User: A tyrosine stands among the hydrophobic residues and arginines of a helical patch on my target, a tetratricopeptide repeat protein from Planctomycetaceae. I have a 78-residue minibinder for that site.

Target sequence: MVFLPASRPKRYLTAAEGYLILEMPDQALRELSRISAADRDSEKYYRLLGQAQQLATHYQEALDAYQHAYDKDSENLTTLMGMAWCFKRTDQLPAAISIMEEAYQHHADEPIVLYNLSCYFTLAGDKNKALSWLGRSLRMEPGLTKLIQDEPDFDSLRSDKDFRFVVESAENKTSQNT

Starting binder: MSEEEAKKELKKVLKGLERGISLGEAVEEIIDIVEESENPKEVLEELLKEVRSSPAKDTKEFKKIEKFVKFLLKLAEE

Structure prediction before any mutation:
Amino acid sequence: MVFLPASRPKRYLTAAEGYLILEMPDQALRELSRISAADRDSEKYYRLLGQAQQLATHYQEALDAYQHAYDKDSENLTTLMGMAWCFKRTDQLPAAISIMEEAYQHHADEPIVLYNLSCYFTLAGDKNKALSWLGRSLRMEPGLTKLIQDEPDFDSLRSDKDFRFVVESAENKTSQNT
Amino acid sequence: MSEEEAKKELKKVLKGLERGISLGEAVEEIIDIVEESENPKEVLEELLKEVRSSPAKDTKEFKKIEKFVKFLLKLAEE
């Protein structure tokens, strides 16, 4: 049985997740609102609510939802990365770094985690940590250089010679491997 | 709803999407039809084929619907 009658939370969670895949946060929020209060006490409900609020740029509401999801599963990468983004957007950069360092402890094999740490340390003005994390992430996955071009978090380092060397070294490996 | 009835209704949804119904309307109709279907996996597999064979397959809306149908198909395979 894939789907249930309209009064059941599984249908609304499925629809909300679909709307998030489509980048339609208002529709996702509408579906989540159809879940009765009695059925809202789940990790998935709060994680999807956090994602929808984040995509709608409601960062404090997203943090509130993600906190509930985190309390039920403190290792979920989507939740951790979403919390870090929302902390950044609400001027709480130390909290964003702290949660991403926690994400690294559980997901050290995910290059995007190291990449995000490099972004947050750049914003914090810690060039040495930023470049260390960036270099490691690019050695794991050189294709991440495609993200750097349009990432405003790196703007303060664009003219830095060490930054350019790290990025260019990864781009050269991509070129040699094709 | 029989498998054949569901497939017919889903083709109407795709034609509507080609003619400008919103992506949100299409998603809601797909969910409703699949929920009423006796064979949701087979219905979704046919819908995926229809999306991929549409003249509109390369539009933003159809690429998004393809992602959505694949998501539903993954759920149906549980």

How does the binder sit?

Reply: Its helix 2 runs past that tyrosine, the target's Y19, while its helix 4 covers the target's T14, G18, I21 and L22. All structures and binding outcomes here come from computation, not measurement. Each mutant is compared with the parent sequence, meaning the best binder so far.

User: What does K to W at position 64 do?

Reply: It is predicted to destabilize the complex. The binder's K64, on helix 4, lies against the target's L22 and hydrogen-bonds to its backbone. A rigid indole may be unable to do the same, but the mutant cannot be placed reliably, so that is conjecture. K64 stays.

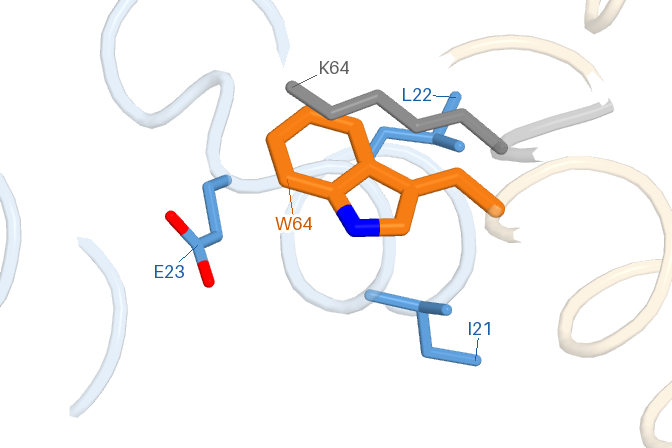
K to W at position 64 near the target's I21, L22 and E23, with the old side chain gray, the new one orange and target residues blue. Each close-up shows one of several predicted models, with close polar atoms joined by dashes; the text follows the consensus of the predictions, so the two can differ.

User: And L to V at position 23, on helix 2?

Reply: This mutant is a better predicted binder and becomes the parent sequence. Leucine touches the target's L22 and M24, whereas valine keeps only M24. Losing a contact does not explain a gain, though a more compact side chain may let the helix settle more comfortably.

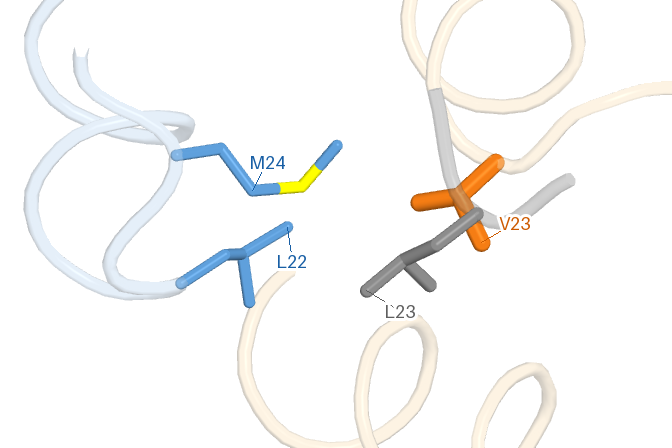
L to V at position 23, beside the target's L22 and M24.

User: How about F to K at position 71?

Reply: The mutant is expected to be a much weaker binder, so F71 remains. Its ring, on helix 4, rests on the target's T14, E17, G18 and I21. Glycine leaves an opening on a helix surface that a broad ring can cover, and a flexible, charged lysine probably cannot. No dependable binding position emerges for the mutant.

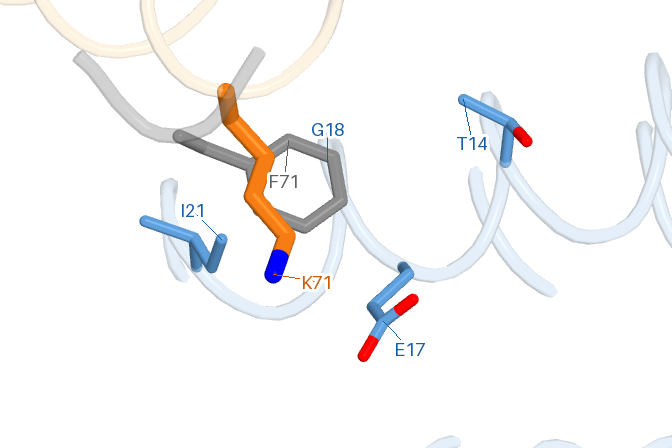
F to K at position 71, with the target's T14, E17, G18 and I21.

User: What happens with E to S at position 28?

Reply: Predicted binding is essentially unchanged, and the parent sequence stands. The binder's E28, on helix 2, forms a salt bridge with the target's R34 but also lies near the target's negative E31. Serine only grazes the target's R11 and Y19. Perhaps the lost attraction and the relieved repulsion cancel.

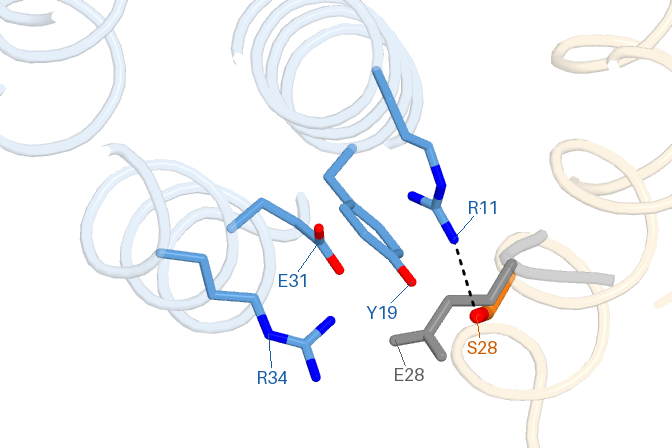
E to S at position 28, amid the target's R11, Y19, E31 and R34.

User: What about G to E at position 24?

Reply: That mutation is predicted to stabilize the complex greatly, and it joins V23 in the parent sequence. Glycine, on helix 2, offers only a backbone hydrogen bond to the target's Y19. Glutamate lies along the target's Q27, hydrogen-bonds to it and forms a salt bridge with the target's R30. The gain likely comes from giving these polar residues an acidic partner.

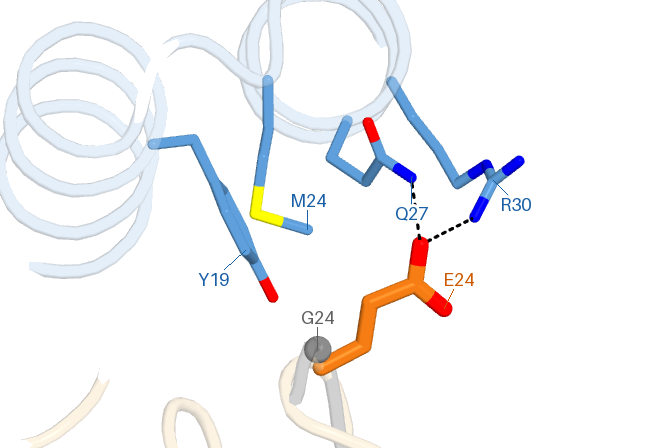
G to E at position 24, with the target's Y19, M24, Q27 and R30.

User: And E to T at position 35?

Reply: It makes little predicted difference and is not kept. In this parent sequence, E35 on helix 2 only brushes the target's R11, while threonine leans on L4 in the target's N-terminal loop. One modest contact seems to replace another.

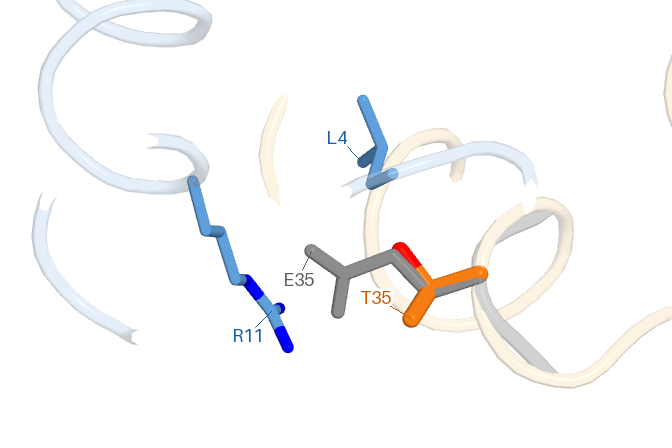
E to T at position 35 near the target's L4 and R11, with the old binder overlaid on the new pose.

User: How does I to V at position 31 fare?

Reply: It is a far poorer predicted binder and is set aside. The binder's I31, on helix 2, sits against the target's R11 and A15, but valine holds no lasting contact. The binder shifts: its E24 picks up the target's M24, its V23 loses that residue, and its D32 loses a salt bridge to the target's R11. Valine appears too short to anchor the helix.

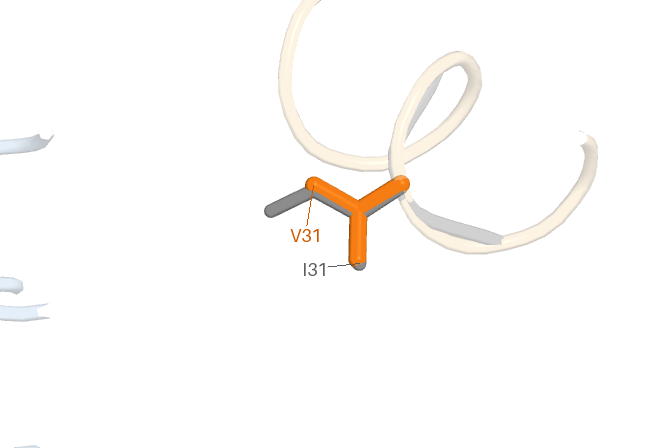
I to V at position 31, with the old binder overlaid on the new pose and no target residue near enough to draw.

User: And I to E at position 31?

Reply: This is predicted to destabilize the complex severely, so the parent sequence is unchanged. Glutamate leaves the target's R11 and A15 and hydrogen-bonds to the backbone of its M1. The binder moves, making new contacts with the target's L22, E23 and M24, but its E24 loses the salt bridge to the target's R30. Despite the nearby arginine, this spot seems to favor a hydrocarbon, which can lie against alanine and the arginine's nonpolar stem.

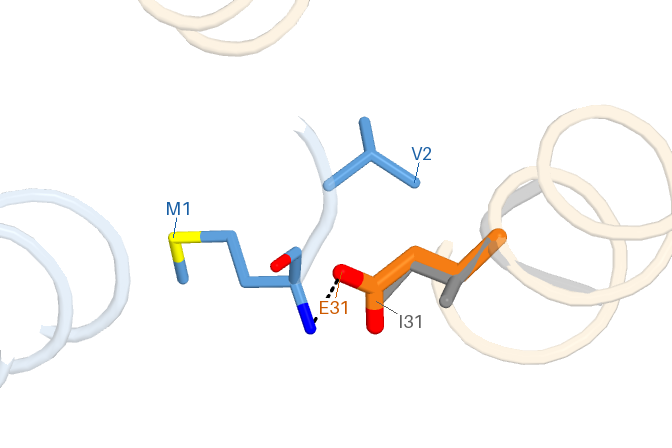
I to E at position 31 near the target's M1 and V2, with the old binder overlaid on the new pose.

User: What does V to A at position 23 give?

Reply: A much weaker binder is expected, and V23 stays. Alanine loses valine's contact with the target's M24, and a new hydrogen bond from the binder's E28 to the target's Y19 apparently cannot compensate. Taken with leucine, this suggests a preferred size: compact, yet large enough to reach the methionine.

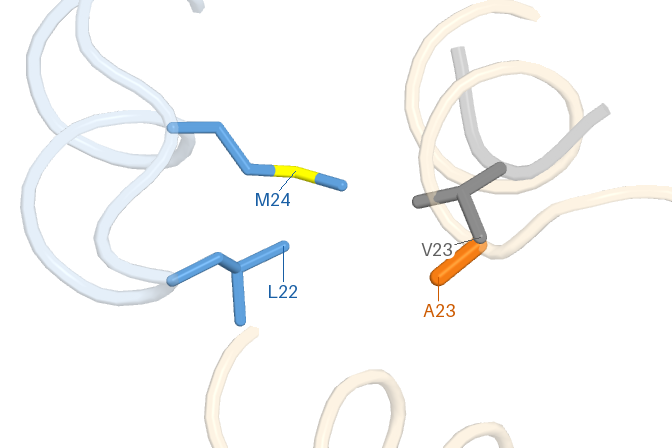
V to A at position 23, beside the target's L22 and M24.

User: What of E to Y at position 24?

Reply: The mutant is a far poorer predicted binder and is dropped. Tyrosine lies against the target's Y19, M24 and Q27 and hydrogen-bonds to its R30, but the salt bridge is gone. The binder's E28 gains a hydrogen bond to the target's Y19, while its V23 loses the target's M24. Charge probably matters more here than added surface.

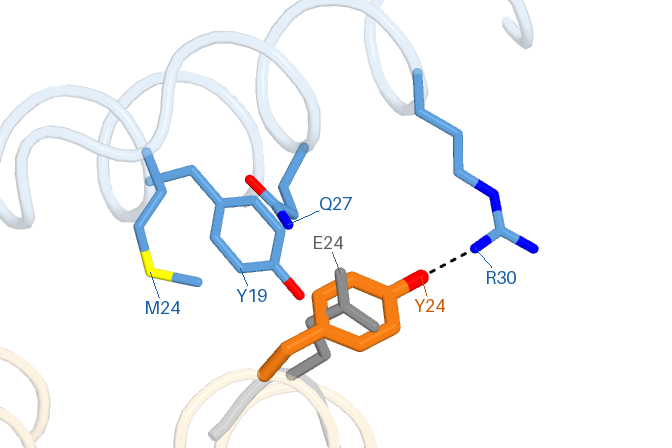
E to Y at position 24, with the target's Y19, M24, Q27 and R30.

User: How about F to S at position 71?

Reply: A large predicted destabilization of the complex follows, so F71 is retained. Serine is too small to span the target's T14, E17, G18 and I21 as the ring does, and the binder's placement becomes uncertain. Both a long charged residue and a small polar one fall short, which points to a need for hydrophobic bulk.

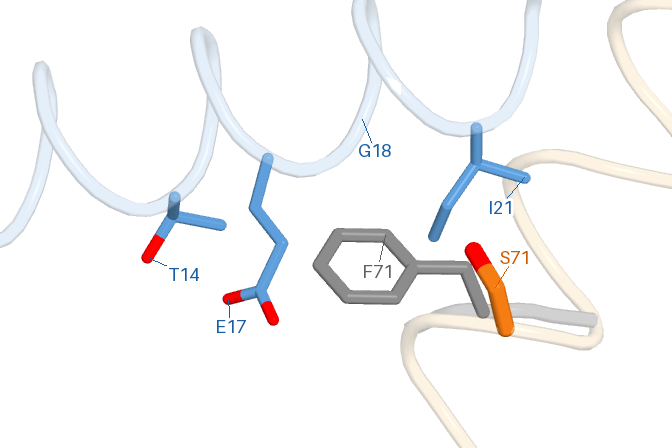
F to S at position 71, with the target's T14, E17, G18 and I21.

User: And V to A at position 27?

Reply: It is expected to be a much weaker binder and is not carried forward. The binder's V27, on helix 2, rests on the target's Y19, whereas alanine touches the target's L22 instead. The binder's V23 and E24 gain contacts with the target's L22 and M24, respectively, but its D32 loses the salt bridge to the target's R11. Valine's bulk against the tyrosine may keep the helix aligned.

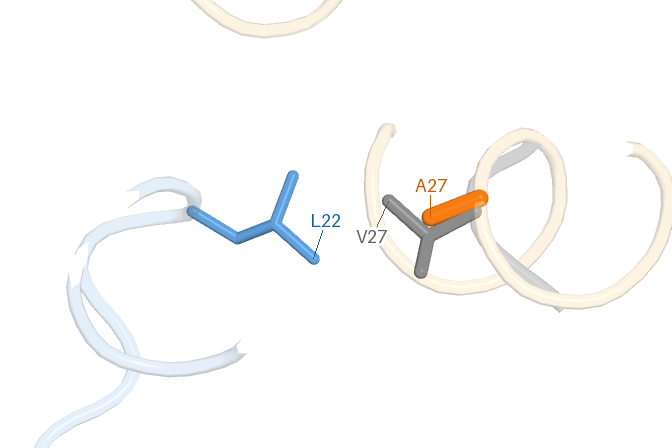
V to A at position 27 near the target's L22, with the old binder overlaid on the new pose.

User: What does E to W at position 28 do?

Reply: The predicted stability of the complex hardly moves, and E28 stays. Here glutamate just skims the target's R11, while tryptophan spreads over the target's R11, Y12, A15 and E31 and hydrogen-bonds to that E31. The contacts do not explain why this brings no gain. With serine also neutral, the position looks tolerant.

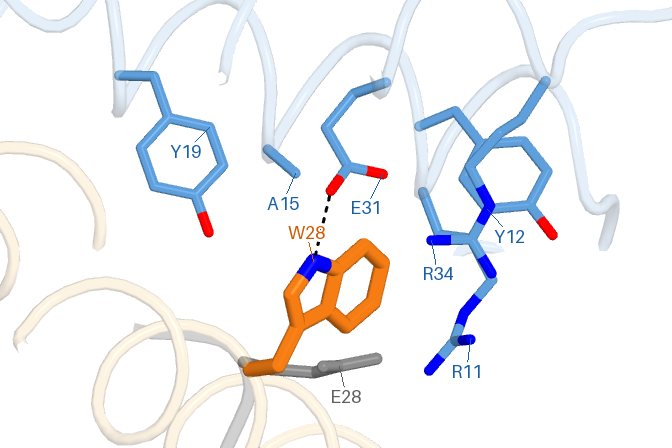
E to W at position 28, amid the target's R11, Y12, A15, Y19, E31 and R34.

User: And I to L at position 31?

Reply: This mutant is expected to be a stronger binder, and it becomes the parent sequence. Leucine keeps isoleucine's contacts with the target's R11 and A15, and the binder's V34 now reaches the target's L4. Leucine branches farther from the backbone and suits helices well, so it may fit more snugly while supplying the nonpolar reach that valine and glutamate lack.

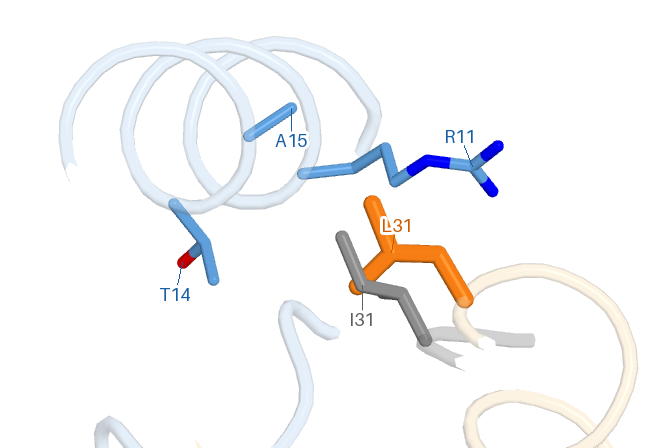
I to L at position 31, with the target's R11, T14 and A15.

User: What about K to W at position 41?

Reply: Predicted binding stays about level, so the mutation is left out. At this position on helix 3, neither lysine nor tryptophan makes persistent contact with the target, which probably explains the indifference.

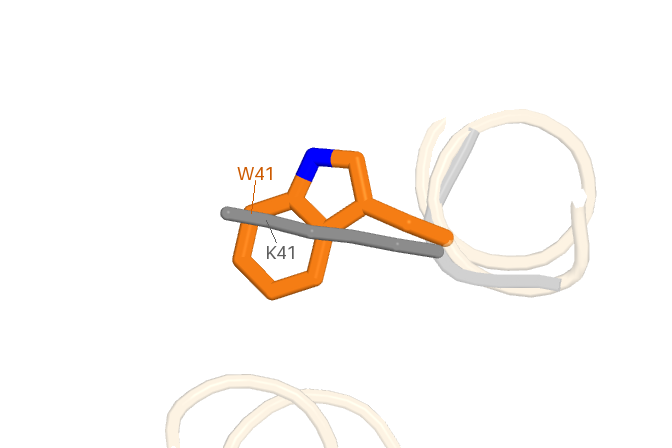
K to W at position 41, with no target residue near enough to draw.

User: And E to D at position 24?

Reply: The two are comparable predicted binders, and E24 is kept. Aspartate preserves the backbone hydrogen bond to the target's Y19, the contact with its Q27 and the salt bridge with its R30, and trades packing on Y19 for another hydrogen bond. The binder's E28 also pairs with the target's R30, while its V34, L44 and L75 lose contacts with the target's N-terminal loop. Negative charge seems to count for more than length.

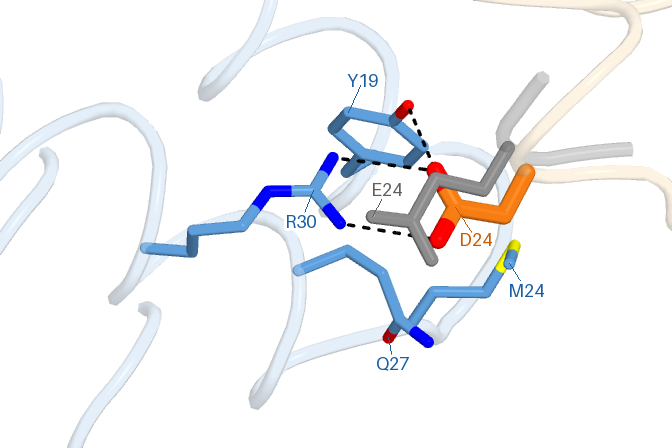
E to D at position 24, with the target's Y19, M24, Q27 and R30.

User: Which design is best overall?

Reply: The one combining L to V at position 23, G to E at position 24 and I to L at position 31. It is a far better predicted binder than the starting design, and its interface is modelled with confidence.

Final binder: MSEEEAKKELKKVLKGLERGISVEEAVEEILDIVEESENPKEVLEELLKEVRSSPAKDTKEFKKIEKFVKFLLKLAEE

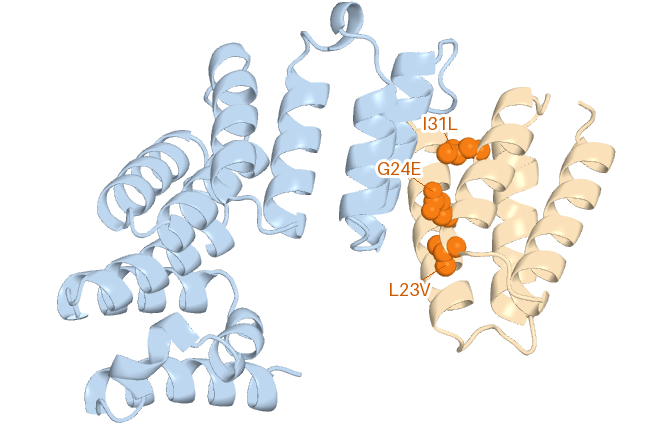
The whole final complex, with the target pale blue, the binder pale orange and the side chains that differ from the start as orange spheres.

User: What does this target want from a binder?

Reply: The predictions favor a hydrophobic face with a well-placed acid at its edge. On binder helix 2, that means valine at 23 against the target's M24, valine at 27 against its Y19, leucine at 31 against its R11 and A15, and glutamate or aspartate at 24 facing its R30. On binder helix 4, they favor F71 over the target's G18 and K64 beside its L22.

Binder positions 28, 35 and 41 tolerate the substitutions tried. The target's F3 is also surrounded by hydrophobic binder residues, though no mutant tests them. The predictions argue against alanine at 23 or 27, valine or glutamate at 31, glycine or tyrosine at 24, tryptophan at 64, and polar replacements for the ring at 71.